# Designing a nanobody against a plasmid stabilization system protein

Target, a plasmid stabilization system protein from Methanomicrobiaceae: MAFRLSYSSSARHALKKIPREISLRLVSELKSLAEEKDPAFFLKNLHGFDNPPLYSLRIGRYRAVMSVLDDVMIIHVIEIGHRSSVYRRF

Starting nanobody, numbered sequentially along the chain: EVQLVESGGGVVQPGGSLRLSCVASRITFPLYLMAWYRQTPGNQRDWLATINSGGRAKYADSVKGRFTVSRDNAKNTVYLQMNSLRPEDTALYYCRDTGFDYWGQGTLVTVSS

All structures and effects described here come from computer prediction, not measurement, and real binding may differ.

## The CDR1 face and neighbouring loops

Could you tell me whether Y32I/R56Y/G99E improves affinity?

Result: No, predicted affinity drops sharply, and the variant has no reliable pose. In the starting binder, Tyr32 lies against target Glu29, Leu33 and Leu57 and hydrogen-bonds to the target's Phe42 backbone. Isoleucine lacks its ring and hydroxyl. Tyr56 also replaces an arginine resting on target Phe41, and Glu99 adds negative charge near target Glu29, so the cause is uncertain.

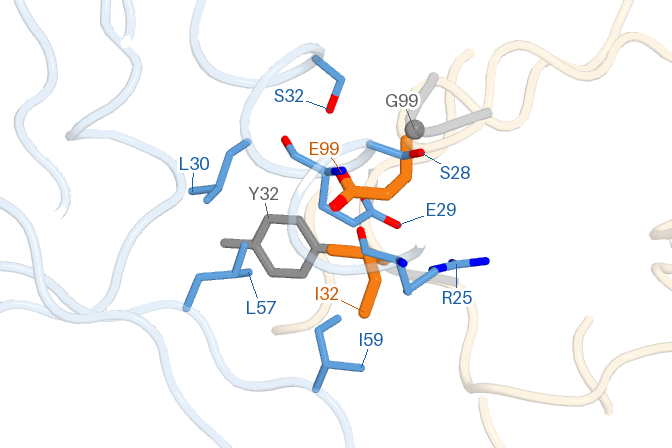
Y32I and G99E, overlaid on the earlier pose near target Ser28, Glu29 and Leu57, with old side chains gray, new ones orange and target residues blue. Each close-up shows one of several predicted models, with close polar atoms joined by dashes; the text counts only contacts that most of the models share.

T28V/L31F/T98H: keep or toss?

Result: Toss; modelled binding worsens, and the pose is uncertain. Valine cannot reproduce binder Thr28's hydrogen bond to target Glu21. The other mutations put larger rings where Leu31 meets target Arg25 and Thr98 grazes target Ser32, possibly crowding them.

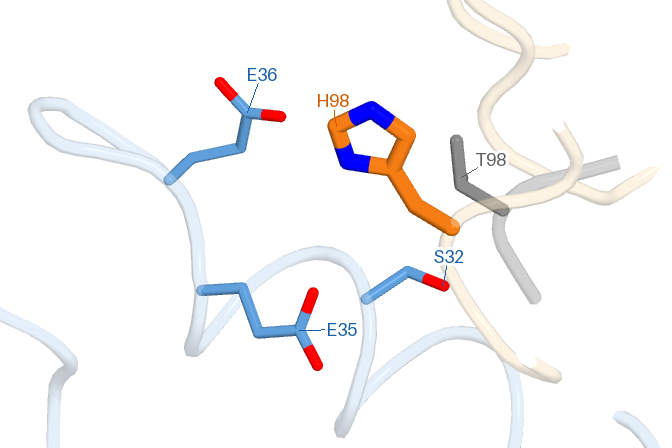
T98H beside target Ser32, Glu35 and Glu36.

Briefly, what does F29Y/L33I/T98A do to binding?

Result: It greatly impairs predicted binding. Binder Phe29 rests on target Ile22, Ile59 and Gly60, binder Leu33 meets target Leu33 and Phe42, and Thr98 skims target Ser32. With no dependable pose, the contacts cannot explain why these modest changes cost so much.

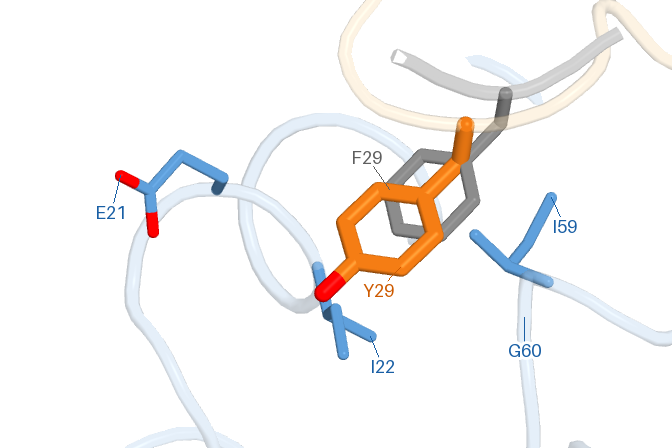
F29Y beside target Glu21, Ile22, Ile59 and Gly60.

Does F29Y/G54E raise affinity?

Result: Yes, computed affinity improves, making this the best design so far. Binder Tyr29 retains target Ile22 and Gly60 and trades Ile59 for Arg25, while Glu54 in CDR2 brushes target Lys44, where glycine made no steady contact. A more polar ring near arginine and an acid near lysine could each help. Evidently F29Y is tolerable in some combinations.

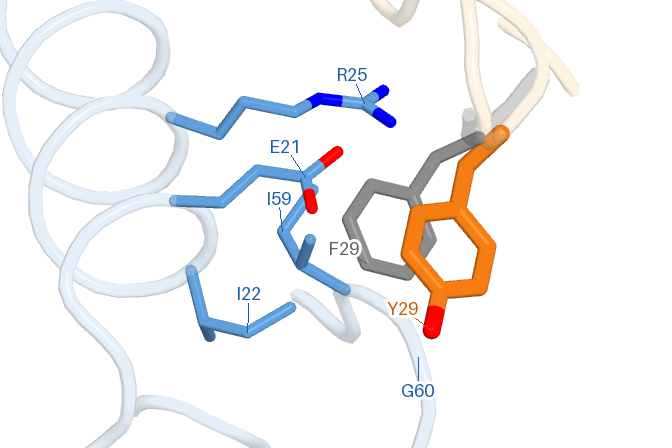
F29Y among target Ile22, Arg25, Ile59 and Gly60.

## Around target Phe42 and Ser32

L33I/T50S/T98G: worth keeping?

Result: Keep; predicted binding improves, and these mutations join F29Y/G54E. Binder Ile33 holds target Leu33 and Phe42, exchanging Ser32 for Glu36. Ser50 stays against target Phe42 and adds a hydrogen bond to Glu36. Gly98 makes only light contact, while binder Arg96 regains a salt bridge to target Glu35. These polar gains may outweigh Tyr29 leaving target Ile22 and Gly60, and Lys58 leaving target Phe42.

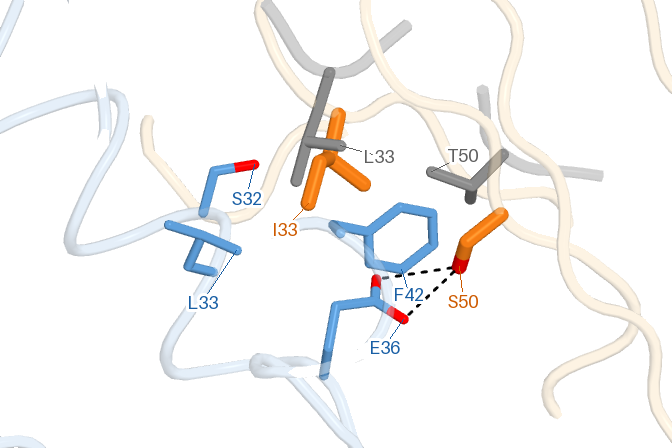
L33I and T50S beside target Leu33, Glu36 and Phe42.

In brief, how does Y32K/I51L affect binding?

Result: Expected binding suffers badly, with no trustworthy pose. Lysine might pair with target Glu29, but it puts a charge where binder Tyr32's ring covers target Leu33 and Leu57. Binder Ile51 only grazes target Phe42, making Y32K the likelier, though unproven, cause.

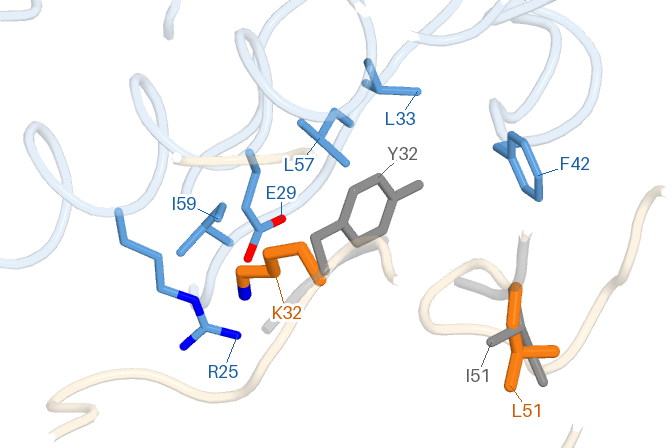
Y32K and I51L, overlaid on the earlier pose near target Glu29, Phe42 and Leu57.

Would P30L/Y32R/G99D improve affinity?

Result: No, modelled affinity falls steeply and no clear pose emerges. Arginine likewise replaces binder Tyr32's aromatic surface with a flexible, charged chain. Leu30 removes a proline that may brace CDR1 beside target Glu29, and Asp99 brings an acid toward that same helix.

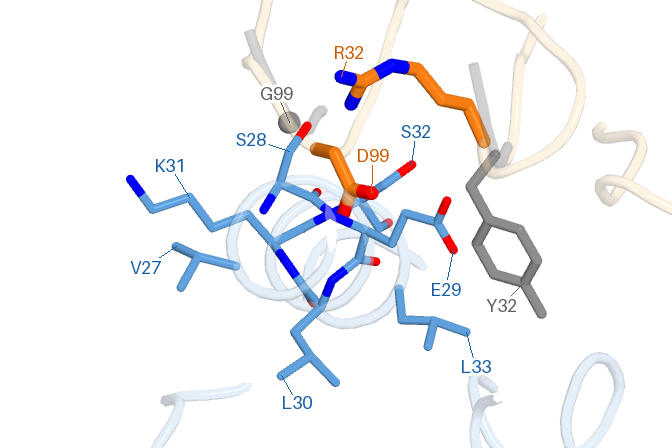
Y32R and G99D, overlaid on the earlier pose near target Ser28, Glu29 and Leu33.

P30S/S50T/G98A: keep or discard?

Result: Discard; predicted binding is much worse, and the placement is unreliable. Thr50 adds a methyl group where binder Ser50 bonds to target Glu36, and Ala98 adds one near target Ser32. Binder Pro30 hardly meets the target, so any cost of losing it may involve loop shape.

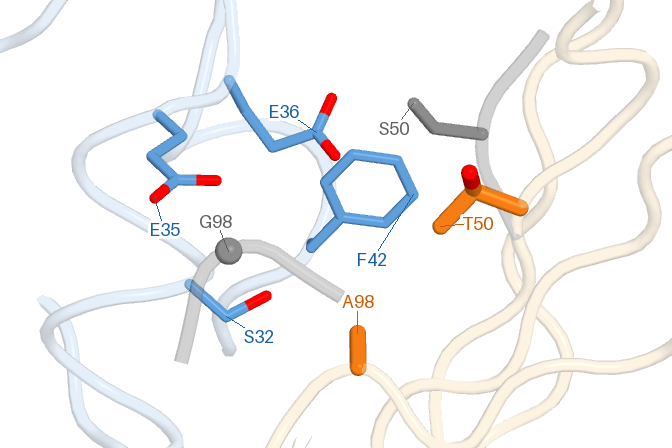
S50T and G98A beside target Ser32, Glu36 and Phe42.

## CDR3 and the target helix

What, briefly, does G98V/G99A/F100N do?

Result: It impairs computed binding. Binder Val98 now presses against target Ser32 and Glu35, and Ala99 against Ser32, where the glycines made only glancing contact. However, Asn100 merely brushes target Ser28 and Lys31, whereas Phe100 sat firmly on Ser28. Losing that ring may outweigh the added contacts.

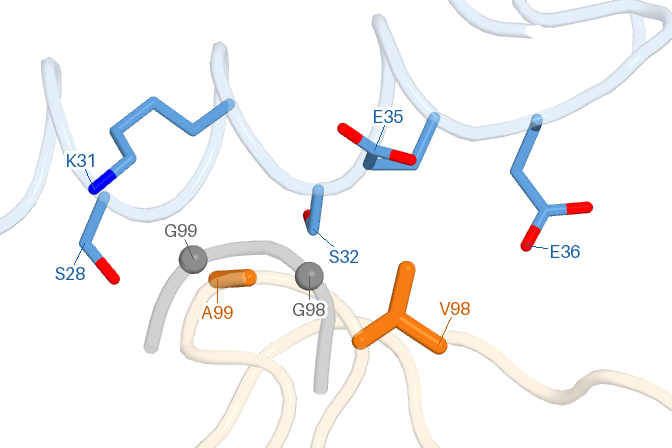
G98V and G99A beside target Ser28, Ser32 and Glu35.

Can Y32L/S50N/G99Y improve affinity?

Result: No, predicted affinity drops heavily, without a credible pose. Leucine keeps binder position 32 hydrophobic but cannot hydrogen-bond through its side chain to target Phe42. Asn50 alters the binder's link to target Glu36, and Tyr99 may be too bulky beside target Ser28 and Ser32.

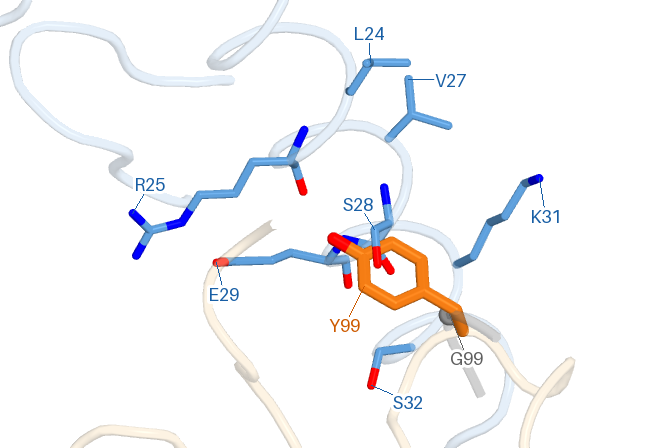
G99Y, overlaid on the earlier pose near target Ser28, Lys31 and Ser32.

Y32I/I33L/A57G: keep or toss?

Result: Toss; expected binding worsens greatly, and the pose is unresolved. Leu33 restores the binder's original residue facing target Phe42, and Gly57 removes a methyl group that only skims target Phe41. Suspicion again falls on losing Tyr32, although the glycine could also loosen CDR2.

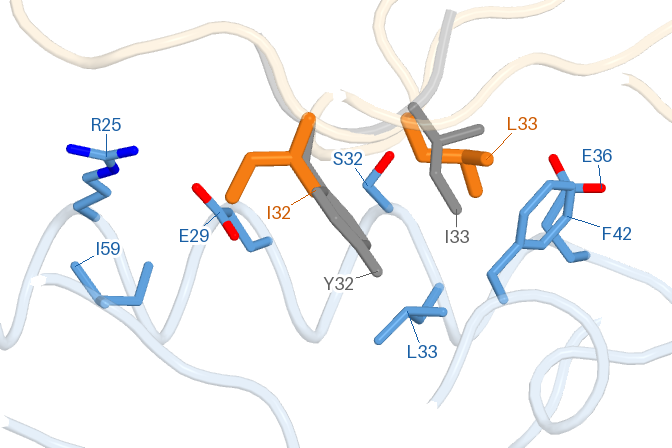
Y32I and I33L, overlaid on the earlier pose near target Glu29, Leu33 and Phe42.

In short, what does K58N/G98N/G99S do to binding?

Result: Predicted binding is about the same, so the best design so far stands. Binder Asn58 preserves lysine's contact with target Phe41, and Ser99 touches the target lightly, as glycine did. Asn98 gains hydrogen bonds to target Glu36 and the Ser32 backbone. Meanwhile, binder Tyr29 loses target Arg25, and Tyr32 loses target Leu57 and its bond to Phe42. Gains and losses appear to cancel.

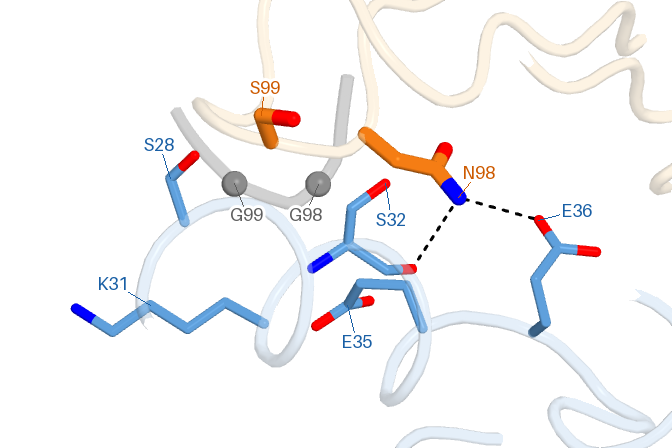
G98N and G99S beside target Ser28, Ser32 and Glu36.

## From target Arg25 to Phe41

Could you say whether Y29K/G99N improves affinity?

Result: No, modelled affinity drops sharply. Binder Tyr29 leans on target Arg25, but Lys29 finds no lasting contact, perhaps because the positive charges repel. Asn99 settles against target Ser32, which does not rescue the variant.

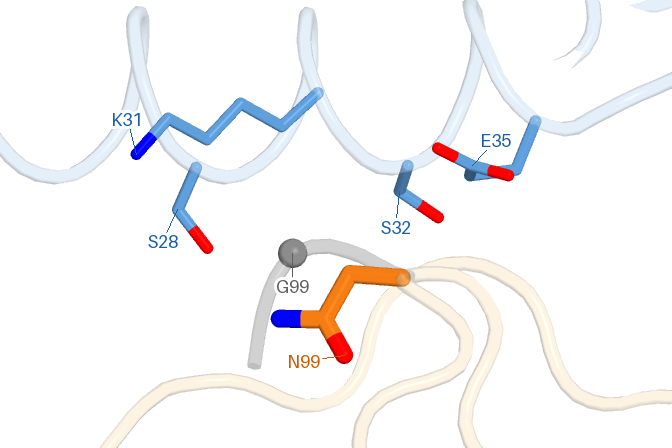
G99N beside target Ser28, Lys31 and Ser32.

Y29F/P30S: one to keep?

Result: Toss; predicted binding is far worse. Binder Phe29 still meets target Arg25, and Ser30 loses only proline's faint touch on target Glu29, so the contacts explain little. Both variants carrying P30S fare badly, hinting that proline shapes CDR1, though the missing hydroxyl may also matter.

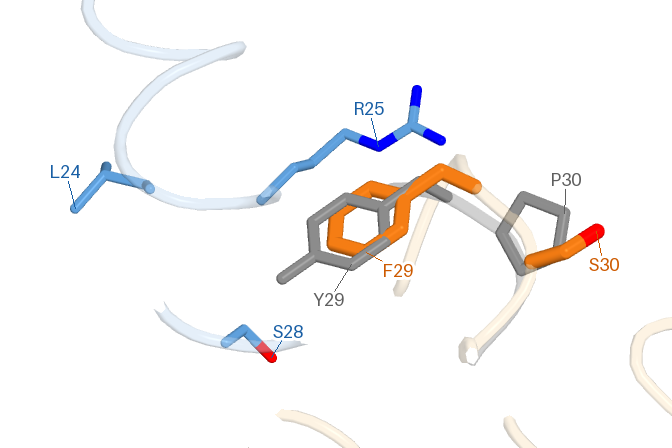
Y29F and P30S near target Leu24, Arg25 and Ser28.

Briefly, how does binding respond to Y32V/S50R/R96W?

Result: Computed binding is severely impaired, with no convincing pose. Valine is probably too short to span binder Tyr32's site. Arg50 puts a long chain in serine's place beside target Phe42, and Trp96 cannot form arginine's salt bridge to target Glu35. Any of these could be responsible.

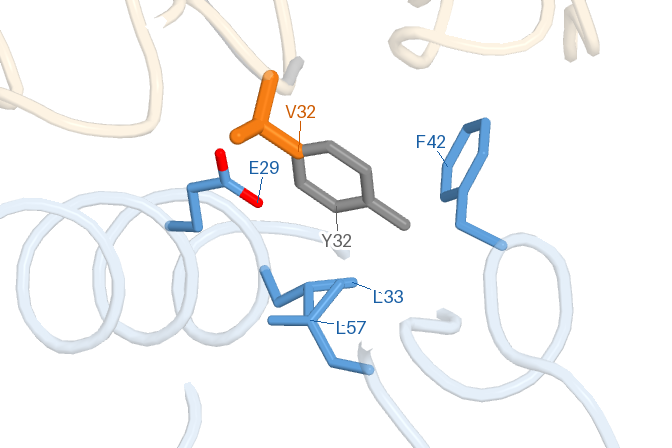
Y32V, overlaid on the earlier pose near target Glu29, Leu33, Phe42 and Leu57.

Does S50T/G98V/G99A increase affinity?

Result: Yes, predicted affinity improves, and this becomes the best design so far. The pose shifts. Binder Ala99 nestles against target Ser28 and Glu29, Val98 grazes Ser32, and Thr50 keeps Phe42 but gives up the bond to Glu36. Binder Tyr29 gains target Ile59 and Gly60, and Tyr32's backbone bonds to target Glu29.

These gains apparently outweigh the lost contacts of binder Tyr32, Ile33 and Arg96 with target Leu33, Glu36 and Glu35, respectively. G98V/G99A fares worse alongside F100N, so keeping Phe100, restoring Thr50, or both may make the difference.

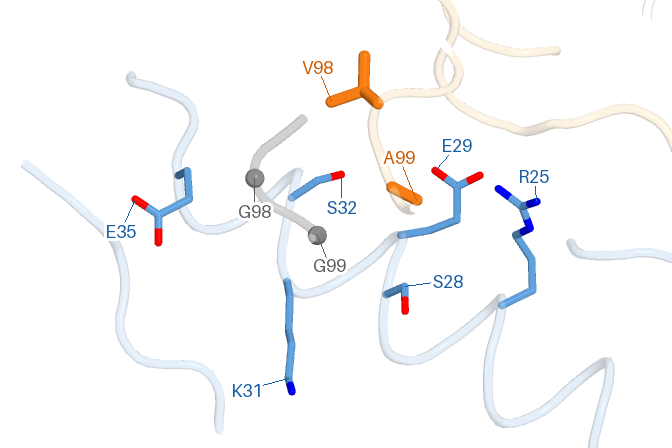
G98V and G99A beside target Ser28, Glu29 and Ser32.

Y29R/R56W: keep or discard?

Result: Discard; modelled binding worsens greatly, and the pose becomes doubtful. Binder Tyr29 now fills a site formed by target Glu21, Ile22, Arg25, Ile59 and Gly60. Arginine, like lysine earlier, may be ill suited to its hydrophobic parts and to Arg25's charge. Trp56 also replaces the flexible arginine on target Phe41 with a rigid ring.

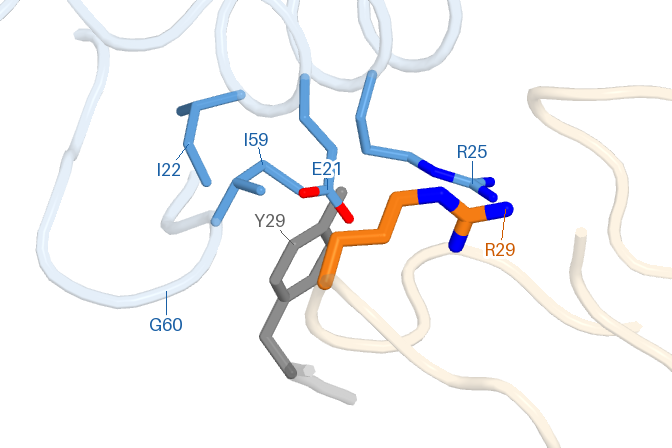
Y29R, overlaid on the earlier pose near target Ile22, Arg25 and Ile59.

What does L31I/T50S/R56H do?

Result: It strongly impairs predicted binding and leaves no dependable pose. Binder Leu31 only skims target Arg25 and Glu29, and Ser50 works beside target Phe42 in an earlier design. The shorter His56 might miss target Phe41, but the contacts do not settle the cause.

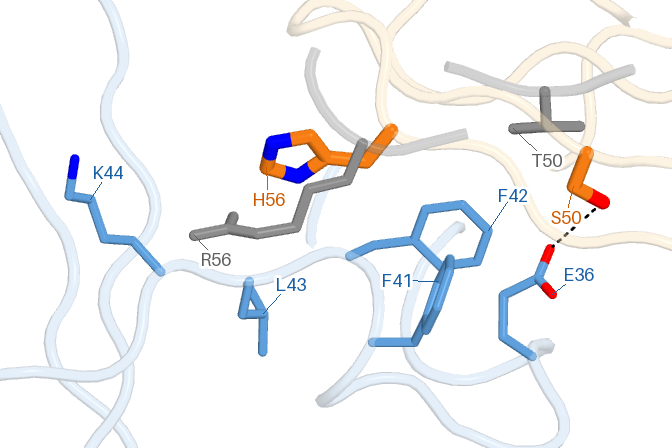
R56H and T50S beside target Phe41, Phe42 and Lys44.

## The interface as a whole

The best design overall is the S50T/G98V/G99A variant, which differs from the start by F29Y/L33I/G54E/T98V/G99A. Its predicted binding is far better than the starting nanobody's, and its interface is modelled with confidence.

Final sequence: EVQLVESGGGVVQPGGSLRLSCVASRITYPLYIMAWYRQTPGNQRDWLATINSEGRAKYADSVKGRFTVSRDNAKNTVYLQMNSLRPEDTALYYCRDVAFDYWGQGTLVTVSS

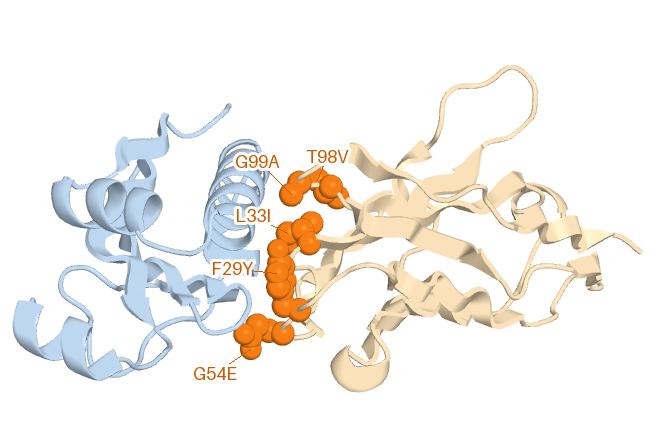
The final complex, with the target pale blue, the binder pale orange and side chains that differ from the start as orange spheres.

The predictions favor aromatic side chains at three binder positions: Tyr29 between target Ile22, Arg25 and Ile59; Tyr32 against target Glu29 and Leu57, bonding to the Phe42 backbone; and Phe100 against target Leu24, Arg25 and Ser28. Every variant replacing Tyr32 fares far worse, although each carries other mutations too.

Around target Phe42, they favor hydrophobic Ile33, a small hydroxyl-bearing residue at binder position 50, and Asn52 bonding to the target backbone. Binder Arg56 and Lys58 cover target Phe41, with asparagine tolerated at 58. In CDR3, compact Val98 and Ala99 suit the target helix, while Asp97 forms a salt bridge with target Arg25 despite sitting near acidic Glu29.

With the caution that no mutation is tested alone, the predictions favor keeping binder Pro30 and avoiding positive charge at position 29, nonaromatic residues at 32 and 100, rings at 56, and acidic or bulky side chains at 99.